Designing a minibinder against a HypC/HybG/HupF family chaperone

The starting design is a helical minibinder of 89 residues. It rests against its target, a HypC/HybG/HupF family hydrogenase formation chaperone from the TACK group, mainly through its third, fourth and fifth helices.

Starting design: SPEMERLAEEVRRRLAGAETAEEVLRILYDAAEEALGPDSEAYRIARRKLERVAAQMDDEDYVLMQRYMFGQPGMMALLIEKSREEAAQ

Target: MCLGVPAKIVSIDKNTMIGIGDFGGVRRRIDLRLVPNVRVGEYVIVHAGAAIGKIDRREAEKTLSIWMEIMGLMGEESVRKTS

Here is the predicted structure of the unmutated complex.
């Protein structure tokens, strides 16, 4: 697990290996040269504008949980949430 | 709550256009201030929570991470709730 940002690949420009990633509803360009086998619909971890690895949906969720913990939004249990 | 849902949607909309860490922080601070009040301990706690992430990444990654995080359902509400809980300690 690294401190990158998960993104879902929306499109890939095969000539440049620049993709468009969906970062929780916001789209930005990602350099995909380190993950040349990535396909649209797959997830990556992004660091400094470049995808440094492929991840699955569960790994993307774990990354979010780590950042939530850093912000102090987890900590105790969340076995039951009040609506 | 309709108020929190409106606030979260406004944050998502503004973050979609944010390009810098300063813009992201301003957007999130504004939302926290609206929900918690500018002079409240809960607001000060919320700001500290947001700043912990800023200290961990360069500006480009921070912008992307906060968009990802605050694009998730219920994240703004959770920030507000946890900040209030800590202020009550």
């Amino acid at each position: 697990m690294c401190l990158g940002v998960p993104a879902k690949i929306v499109s890939i420009d095969k000539n440049t290996m620049i993709g468009i990633g969906d970062f929780g509803g916001v789209r930005r360009r990602i350099d995909l040269r380190l993950v040349p086998n990535v396909r649209v619909g797959e997830y990556v971890i992004v660091h400094a504008g470049a995808a440094i690895g492929k991840i699955d949906r569960r790994e993307a969720e774990k990354t979010l949980s780590i950042w939530m913990e850093i912000m102090g939004l987890m900590g105790e249990e969340s076995v039951r949430k009040t609506s | 709550s309709p108020e929190m849902e409106r606030l979260a949607e406004e944050v998502r909309r503004r973050l979609a256009g944010a390009e810098t860490a300063e813009e992201v922080l301003r957007i999130l601070y504004d939302a926290a201030e609206e929900a918690l009040g500018p002079d409240s301990e809960a607001y000060r706690i919320a700001r500290r929570k947001l700043e912990r992430v800023a200290a961990q990444m360069d500006d480009e990654d921070y912008v992307l991470m906060q968009r990802y995080m605050f694009g998730q359902p219920g994240m703004m509400a959770l920030l507000i709730e946890k900040s209030r809980e800590e202020a009550a300690q």

Binder helix 4 runs across target V5, F23, V26 and H47 and reaches the target helix bearing L64, W67 and M71. Binder helices 3 and 5 also meet that helix and the loop after it. All structures and outcomes here come from computation, and nothing has been measured.

Each trial mutates the parent, meaning the best design so far, and is compared with it. From here on, residues belong to the binder unless marked as the target's.

Trial 1. D58, in a loop, has no steady target contact, and G71 on helix 4 only grazes target G24. What does D58N/G71S do?

Result: Predicted affinity is about the same, and the parent stays. S71 hydrogen-bonds to the backbone of target G24, and N58 brushes target H47 and A48. The new bond may do little more than replace one with water.

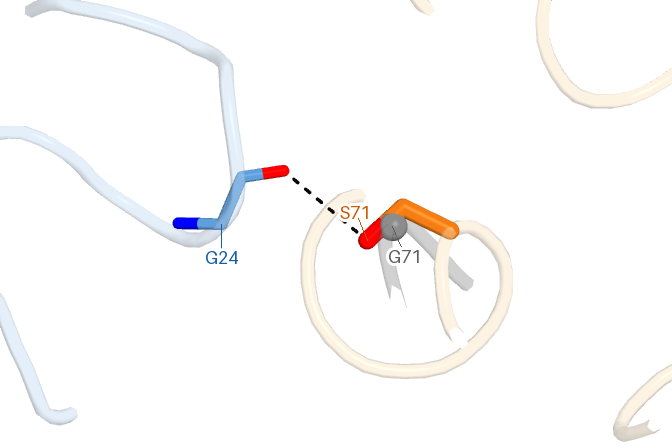
G71S beside target G24, with the old residue in gray, the new in orange and the target in blue. These views use one predicted model apiece and draw its polar contacts as dashes; some don't hold up in repeat predictions, and the text doesn't count them.

Trial 2. On helix 4, D61 lies against target H47 and hydrogen-bonds to it and to the backbone of target A48. Y68 touches target P6, F23 and L64 and hydrogen-bonds to the backbone of target A60. How does D61T/Y68K fare?

Result: The variant is less likely to bind, by the model, and is dropped. It cannot be placed reliably on the target. Losing the aspartate's hydrogen bonds, the aromatic ring or both could be responsible.

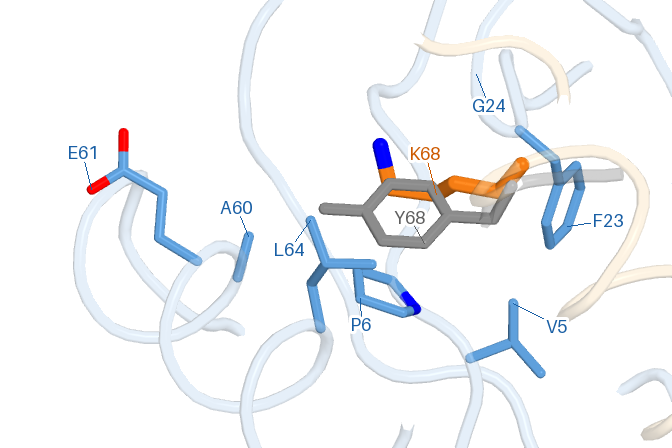
Y68K, laid onto the parent's pose, among target P6, F23, A60 and L64.

Trial 3. M57, in the loop before helix 4, leans on target W67, while D61 bonds to target H47 and A48. What follows from M57K/D61W?

Result: Predicted affinity is lower, so the parent stands. The pose is again too uncertain to give contacts. A charge beside target W67 or a bulky ring at a polar site might interfere, but this trial cannot separate the two.

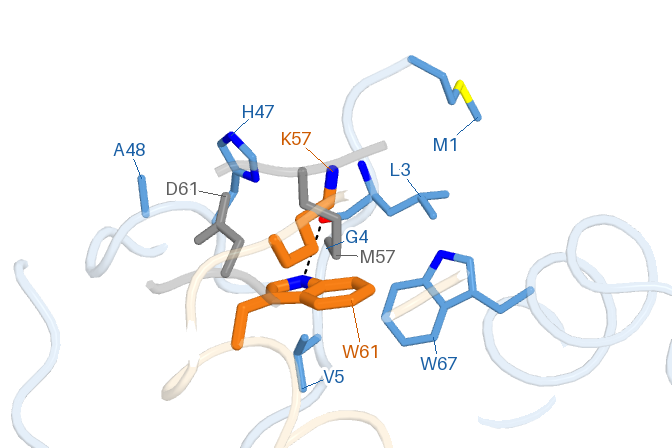
M57K/D61W with target V5, H47, A48 and W67.

Trial 4. R67 on helix 4 touches target V26 and lies near target R28, which is also positive. L78 on helix 5 rests on target L73. What is the effect of R67D/L78Q?

Result: Predicted affinity rises sharply, and the variant becomes the parent. D67 contacts target F23 and V26 and forms a salt bridge with target R28, while Q78 hydrogen-bonds to the backbone of target L73. Elsewhere, the L15 backbone bonds to target R28, A16 meets target V26, and M69 meets target M68. Relief of charge repulsion is a plausible cause, though this trial alone cannot credit either mutation.

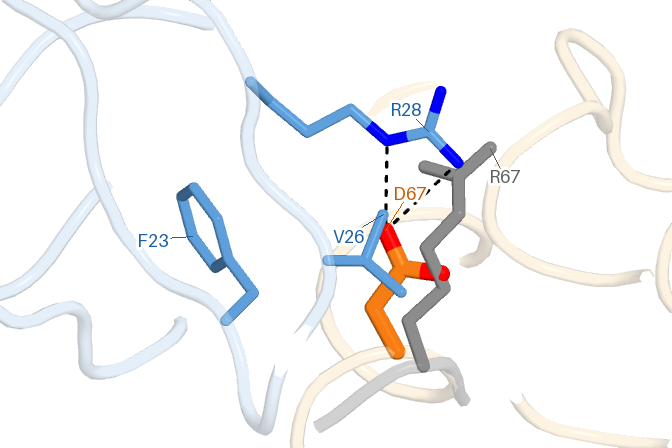
R67D with target F23, V26 and R28.

Trial 5. Q78 hydrogen-bonds to the backbone of target L73. What happens when Q78L restores the leucine?

Result: The modelled interaction is essentially unchanged, and the parent keeps Q78. L78 settles against target L73, so either kind of contact seems to serve. This points to R67D as the source of the previous gain.

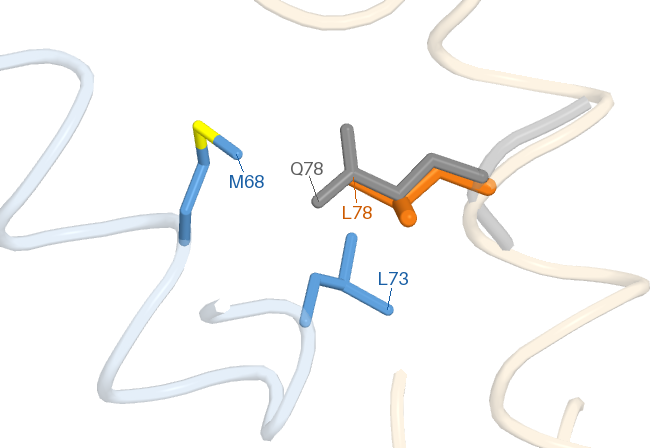
Q78L near target M68 and L73.

Trial 6. D61 holds hydrogen bonds to target H47 and the backbone of target A48. What does D61I do on its own?

Result: The modelled interaction gets weaker, and D61 stays. I61 still touches target H47 but makes neither bond. M65 gains contact with target M71, while K49 stops packing there, R52 loses its bond to that residue's backbone, and A16 leaves target V26. The aspartate's hydrogen bonds probably matter, which also fits both earlier variants lacking D61.

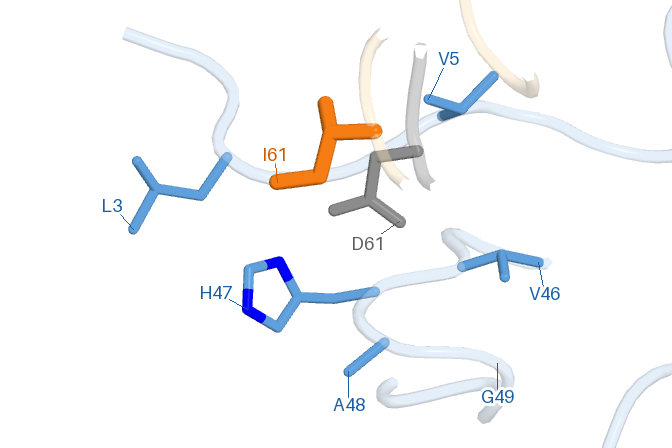
D61I with target V5, V46, H47 and A48.

Trial 7. D67 lies against target F23 and V26 and forms a salt bridge with target R28. How does D67I compare?

Result: Predicted affinity is higher, and I67 is carried forward. It gives up the salt bridge but keeps contact with target F23 and V26. The A16 backbone gains a bond to target R28 and E60 reaches target A48, while Y68 loses a backbone bond to target F23. A nonpolar side chain apparently suits this hydrophobic patch, and aspartate may have helped largely by removing a positive charge.

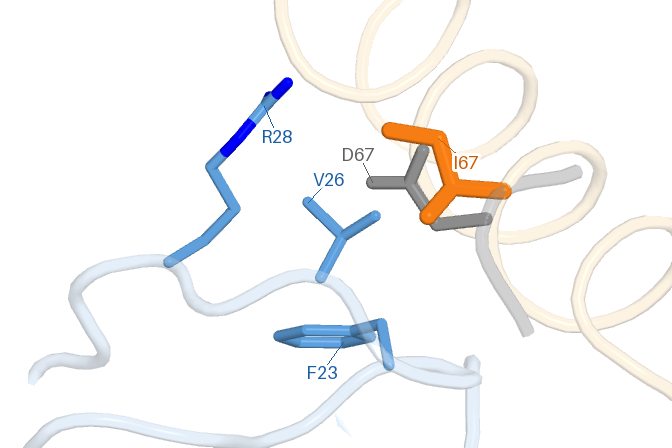
D67I with target F23, V26 and R28.

Trial 8. M69 on helix 4 sits among target L64, W67 and M71, and L79 on helix 5 just skims target L73. What comes of M69V/L79V?

Result: The pair is expected to reduce affinity and is not kept. V69 touches target L64 and W67 but no longer target M71. V79 now rests on target L73, while Q78 loses its bond there. Valine may be too short at position 69, although neither mutation is tested alone.

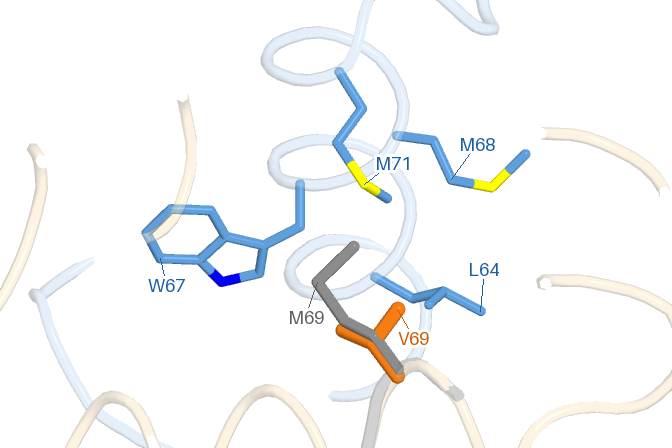
M69V among target L64, W67, M68 and M71.

Trial 9. L64 on binder helix 4 nestles against target V5, F23 and R28. What does the larger ring of L64F do?

Result: Predicted affinity falls steeply, and the parent keeps leucine. F64 touches the same target residues, Y68 gains contact with target F23, and A16 loses target V26. These shifts hardly explain so large a drop, but the rigid ring may fit the space poorly.

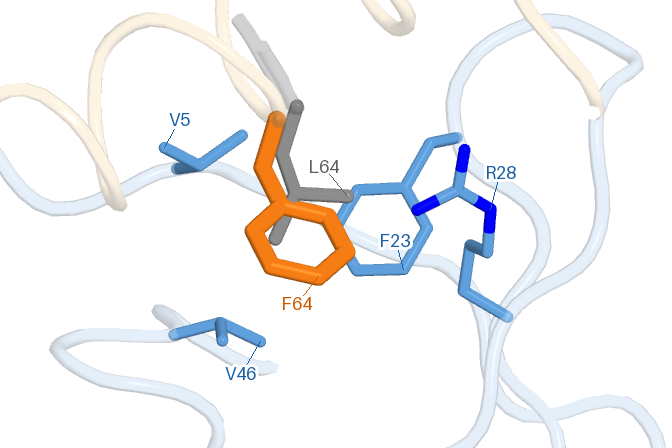
L64F with target V5, F23, R28 and V46.

Trial 10. I67 covers target F23 and V26. How does the design respond to I67K?

Result: It is far less likely to bind, by the model, so I67 remains. K67 touches target V26, loses target F23 and brings a positive charge close to target R28. Y68 picks up target F23 but loses its bond to target A60, and A16 leaves target V26. Repulsion and poorer packing are the likely causes, as with the original arginine.

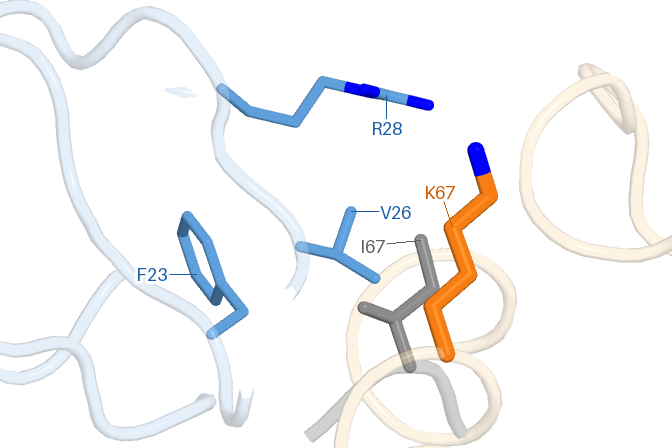
I67K with target F23, V26 and R28.

Trial 11. E85 on helix 5 makes no lasting contact with the target. What does E85M do?

Result: Predicted affinity holds about level, and the parent is unchanged. M85 finds no steady partner either, which probably explains why the swap matters so little.

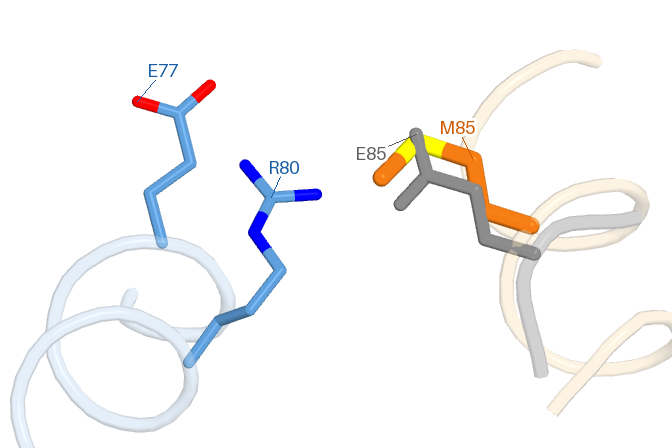
E85M with target E77 and R80.

Trial 12. Binder L64 contacts target V5, F23 and R28. What does the smaller side chain of L64A do?

Result: Predicted affinity falls, and the mutation is set aside. A64 reaches only target V5. On helix 3, K49, R52 and V53 also lose their packing against target M71, I70 and W67, respectively. Taken with L64F, this suggests a site that needs filling but is particular about size and shape.

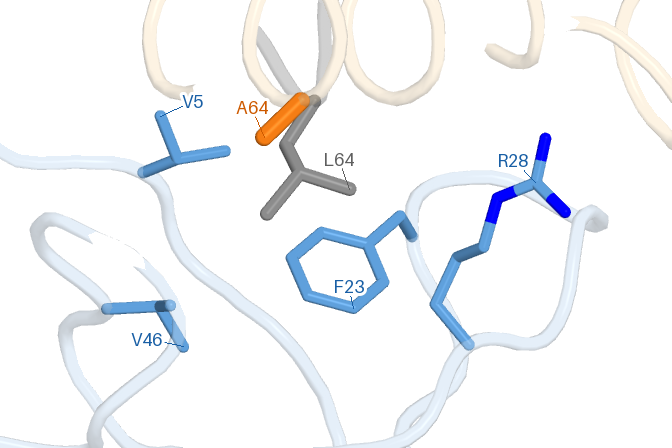
L64A with target V5, F23, R28 and V46.

Trial 13. K49 on helix 3 lies along target M71 and hydrogen-bonds to the backbone of target M71 and G72. How does K49F fare?

Result: The modelled interaction gets weaker, and K49 is retained. F49 rests on target G72 and L73 without those bonds. V53 gains target I70, but Q56 loses target W67 and M65 loses target V5. Lysine's amino group probably suits the exposed carbonyls at the end of the target helix, which phenylalanine cannot satisfy.

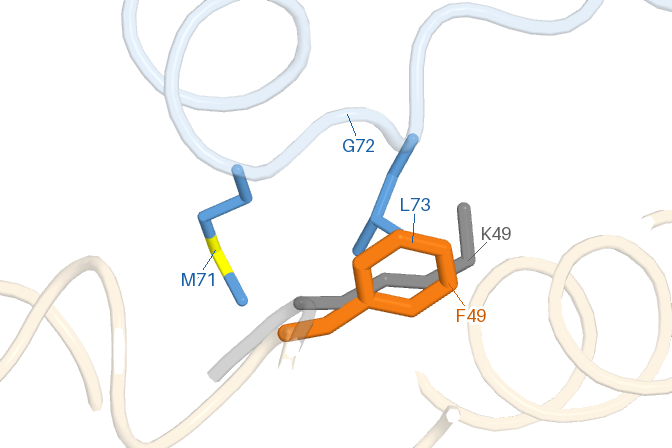
K49F beside target M71, G72 and L73.

Trial 14. With K49 bonded to the backbone of target M71 and G72, what is the effect of K49L?

Result: Predicted affinity is much lower, and lysine again stays. L49 makes only glancing contact with target M71, G72 and L73, and Q78 loses its bond to target L73. Leucine seems to forfeit the hydrogen bonds without the packing that partly compensates in phenylalanine.

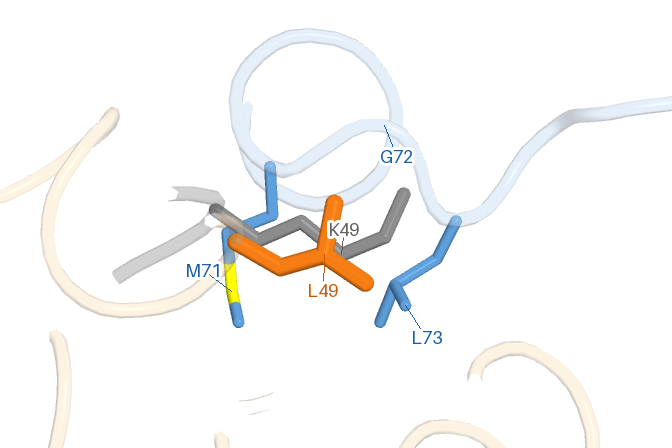
K49L beside target M71, G72 and L73.

Trial 15. M75 on helix 5 rests against target M68. What follows from M75K?

Result: This mutation is expected to reduce affinity and is left out. K75 still touches target M68, and Y68 gains target F23, so the contacts do not explain the loss. Placing a charge against a nonpolar surface may be the cost.

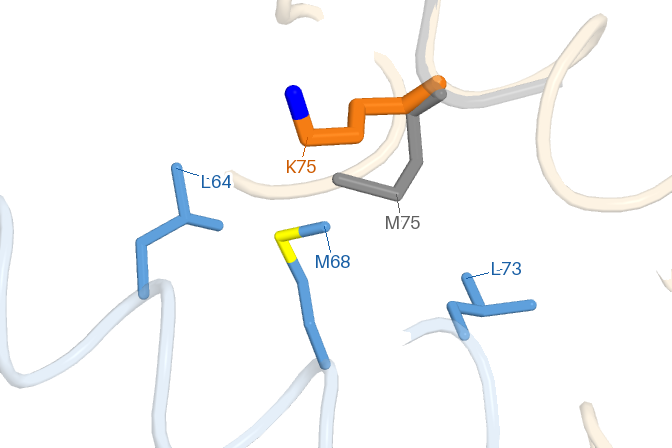
M75K with target L64, M68 and L73.

Trial 16. Loop residue M57 leans on target W67. How does M57V compare?

Result: There is little change in predicted affinity, and the parent keeps M57. V57 also touches target W67, and Q56 gains contact with target I70. A smaller nonpolar side chain appears sufficient here.

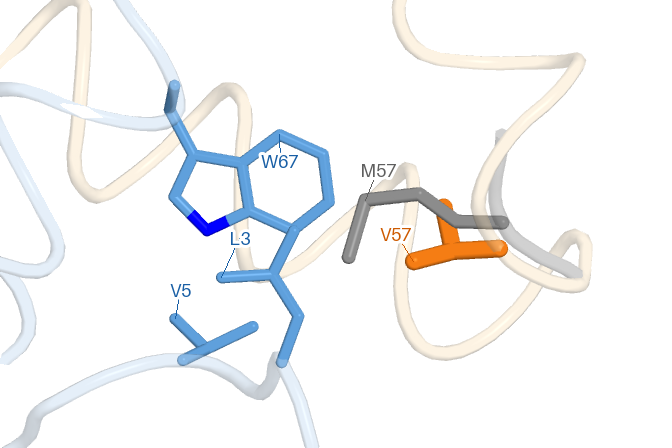
M57V with target L3, V5 and W67.

Trial 17. Q66 on helix 4 has no steady contact with the target. What does Q66M do?

Result: The modelled interaction gets stronger, and the variant becomes the parent. M66 lies against target M71. Its flexible, nonpolar side chain probably extends the hydrophobic cluster that V53, M69 and F70 form around that residue.

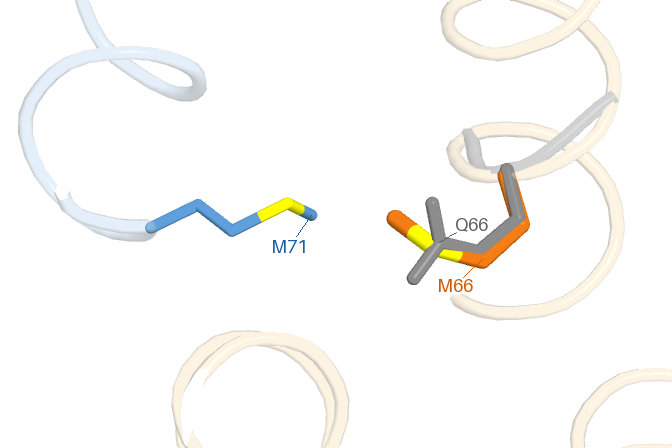
Q66M with target M71.

The best design overall is this one, which carries Q66M/R67I/L78Q relative to the start. Its predicted affinity is far higher than the starting design's, and its interface is modelled with confidence.

Final design: SPEMERLAEEVRRRLAGAETAEEVLRILYDAAEEALGPDSEAYRIARRKLERVAAQMDDEDYVLMMIYMFGQPGMMAQLIEKSREEAAQ

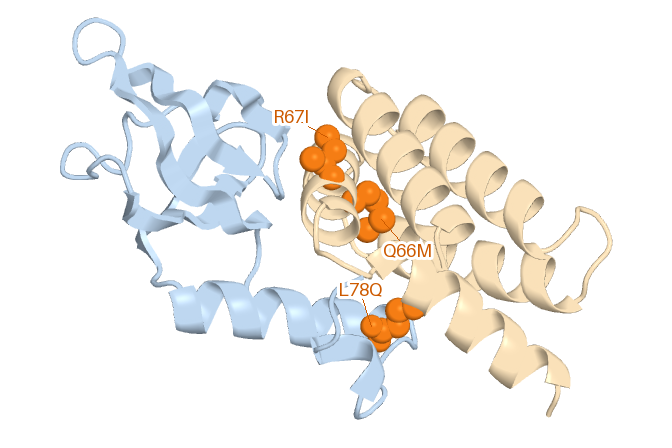
The whole final complex, with the target in pale blue, the binder in pale orange and the side chains of Q66M/R67I/L78Q as orange spheres.

For this target, the predictions favor a largely hydrophobic interface centred on binder helix 4. Position 67 does best with isoleucine against target F23 and V26, with aspartate next. Position 64 prefers leucine to either alanine or phenylalanine, and methionine at 66 adds contact with target M71. M75 is preferred to lysine beside target M68. Y68 and M69 also look worth keeping, though each is changed only alongside another mutation.

The predictions also favor two polar anchors: D61 for target H47 and the backbone of target A48, and K49 for the backbone around target G72. There is more freedom at position 57, which accepts methionine or valine, and at 78, which accepts leucine or glutamine. The changes to avoid, by the model, are a positive charge at 67 near target R28, a much larger or smaller side chain at 64, and nonpolar replacements for either anchor.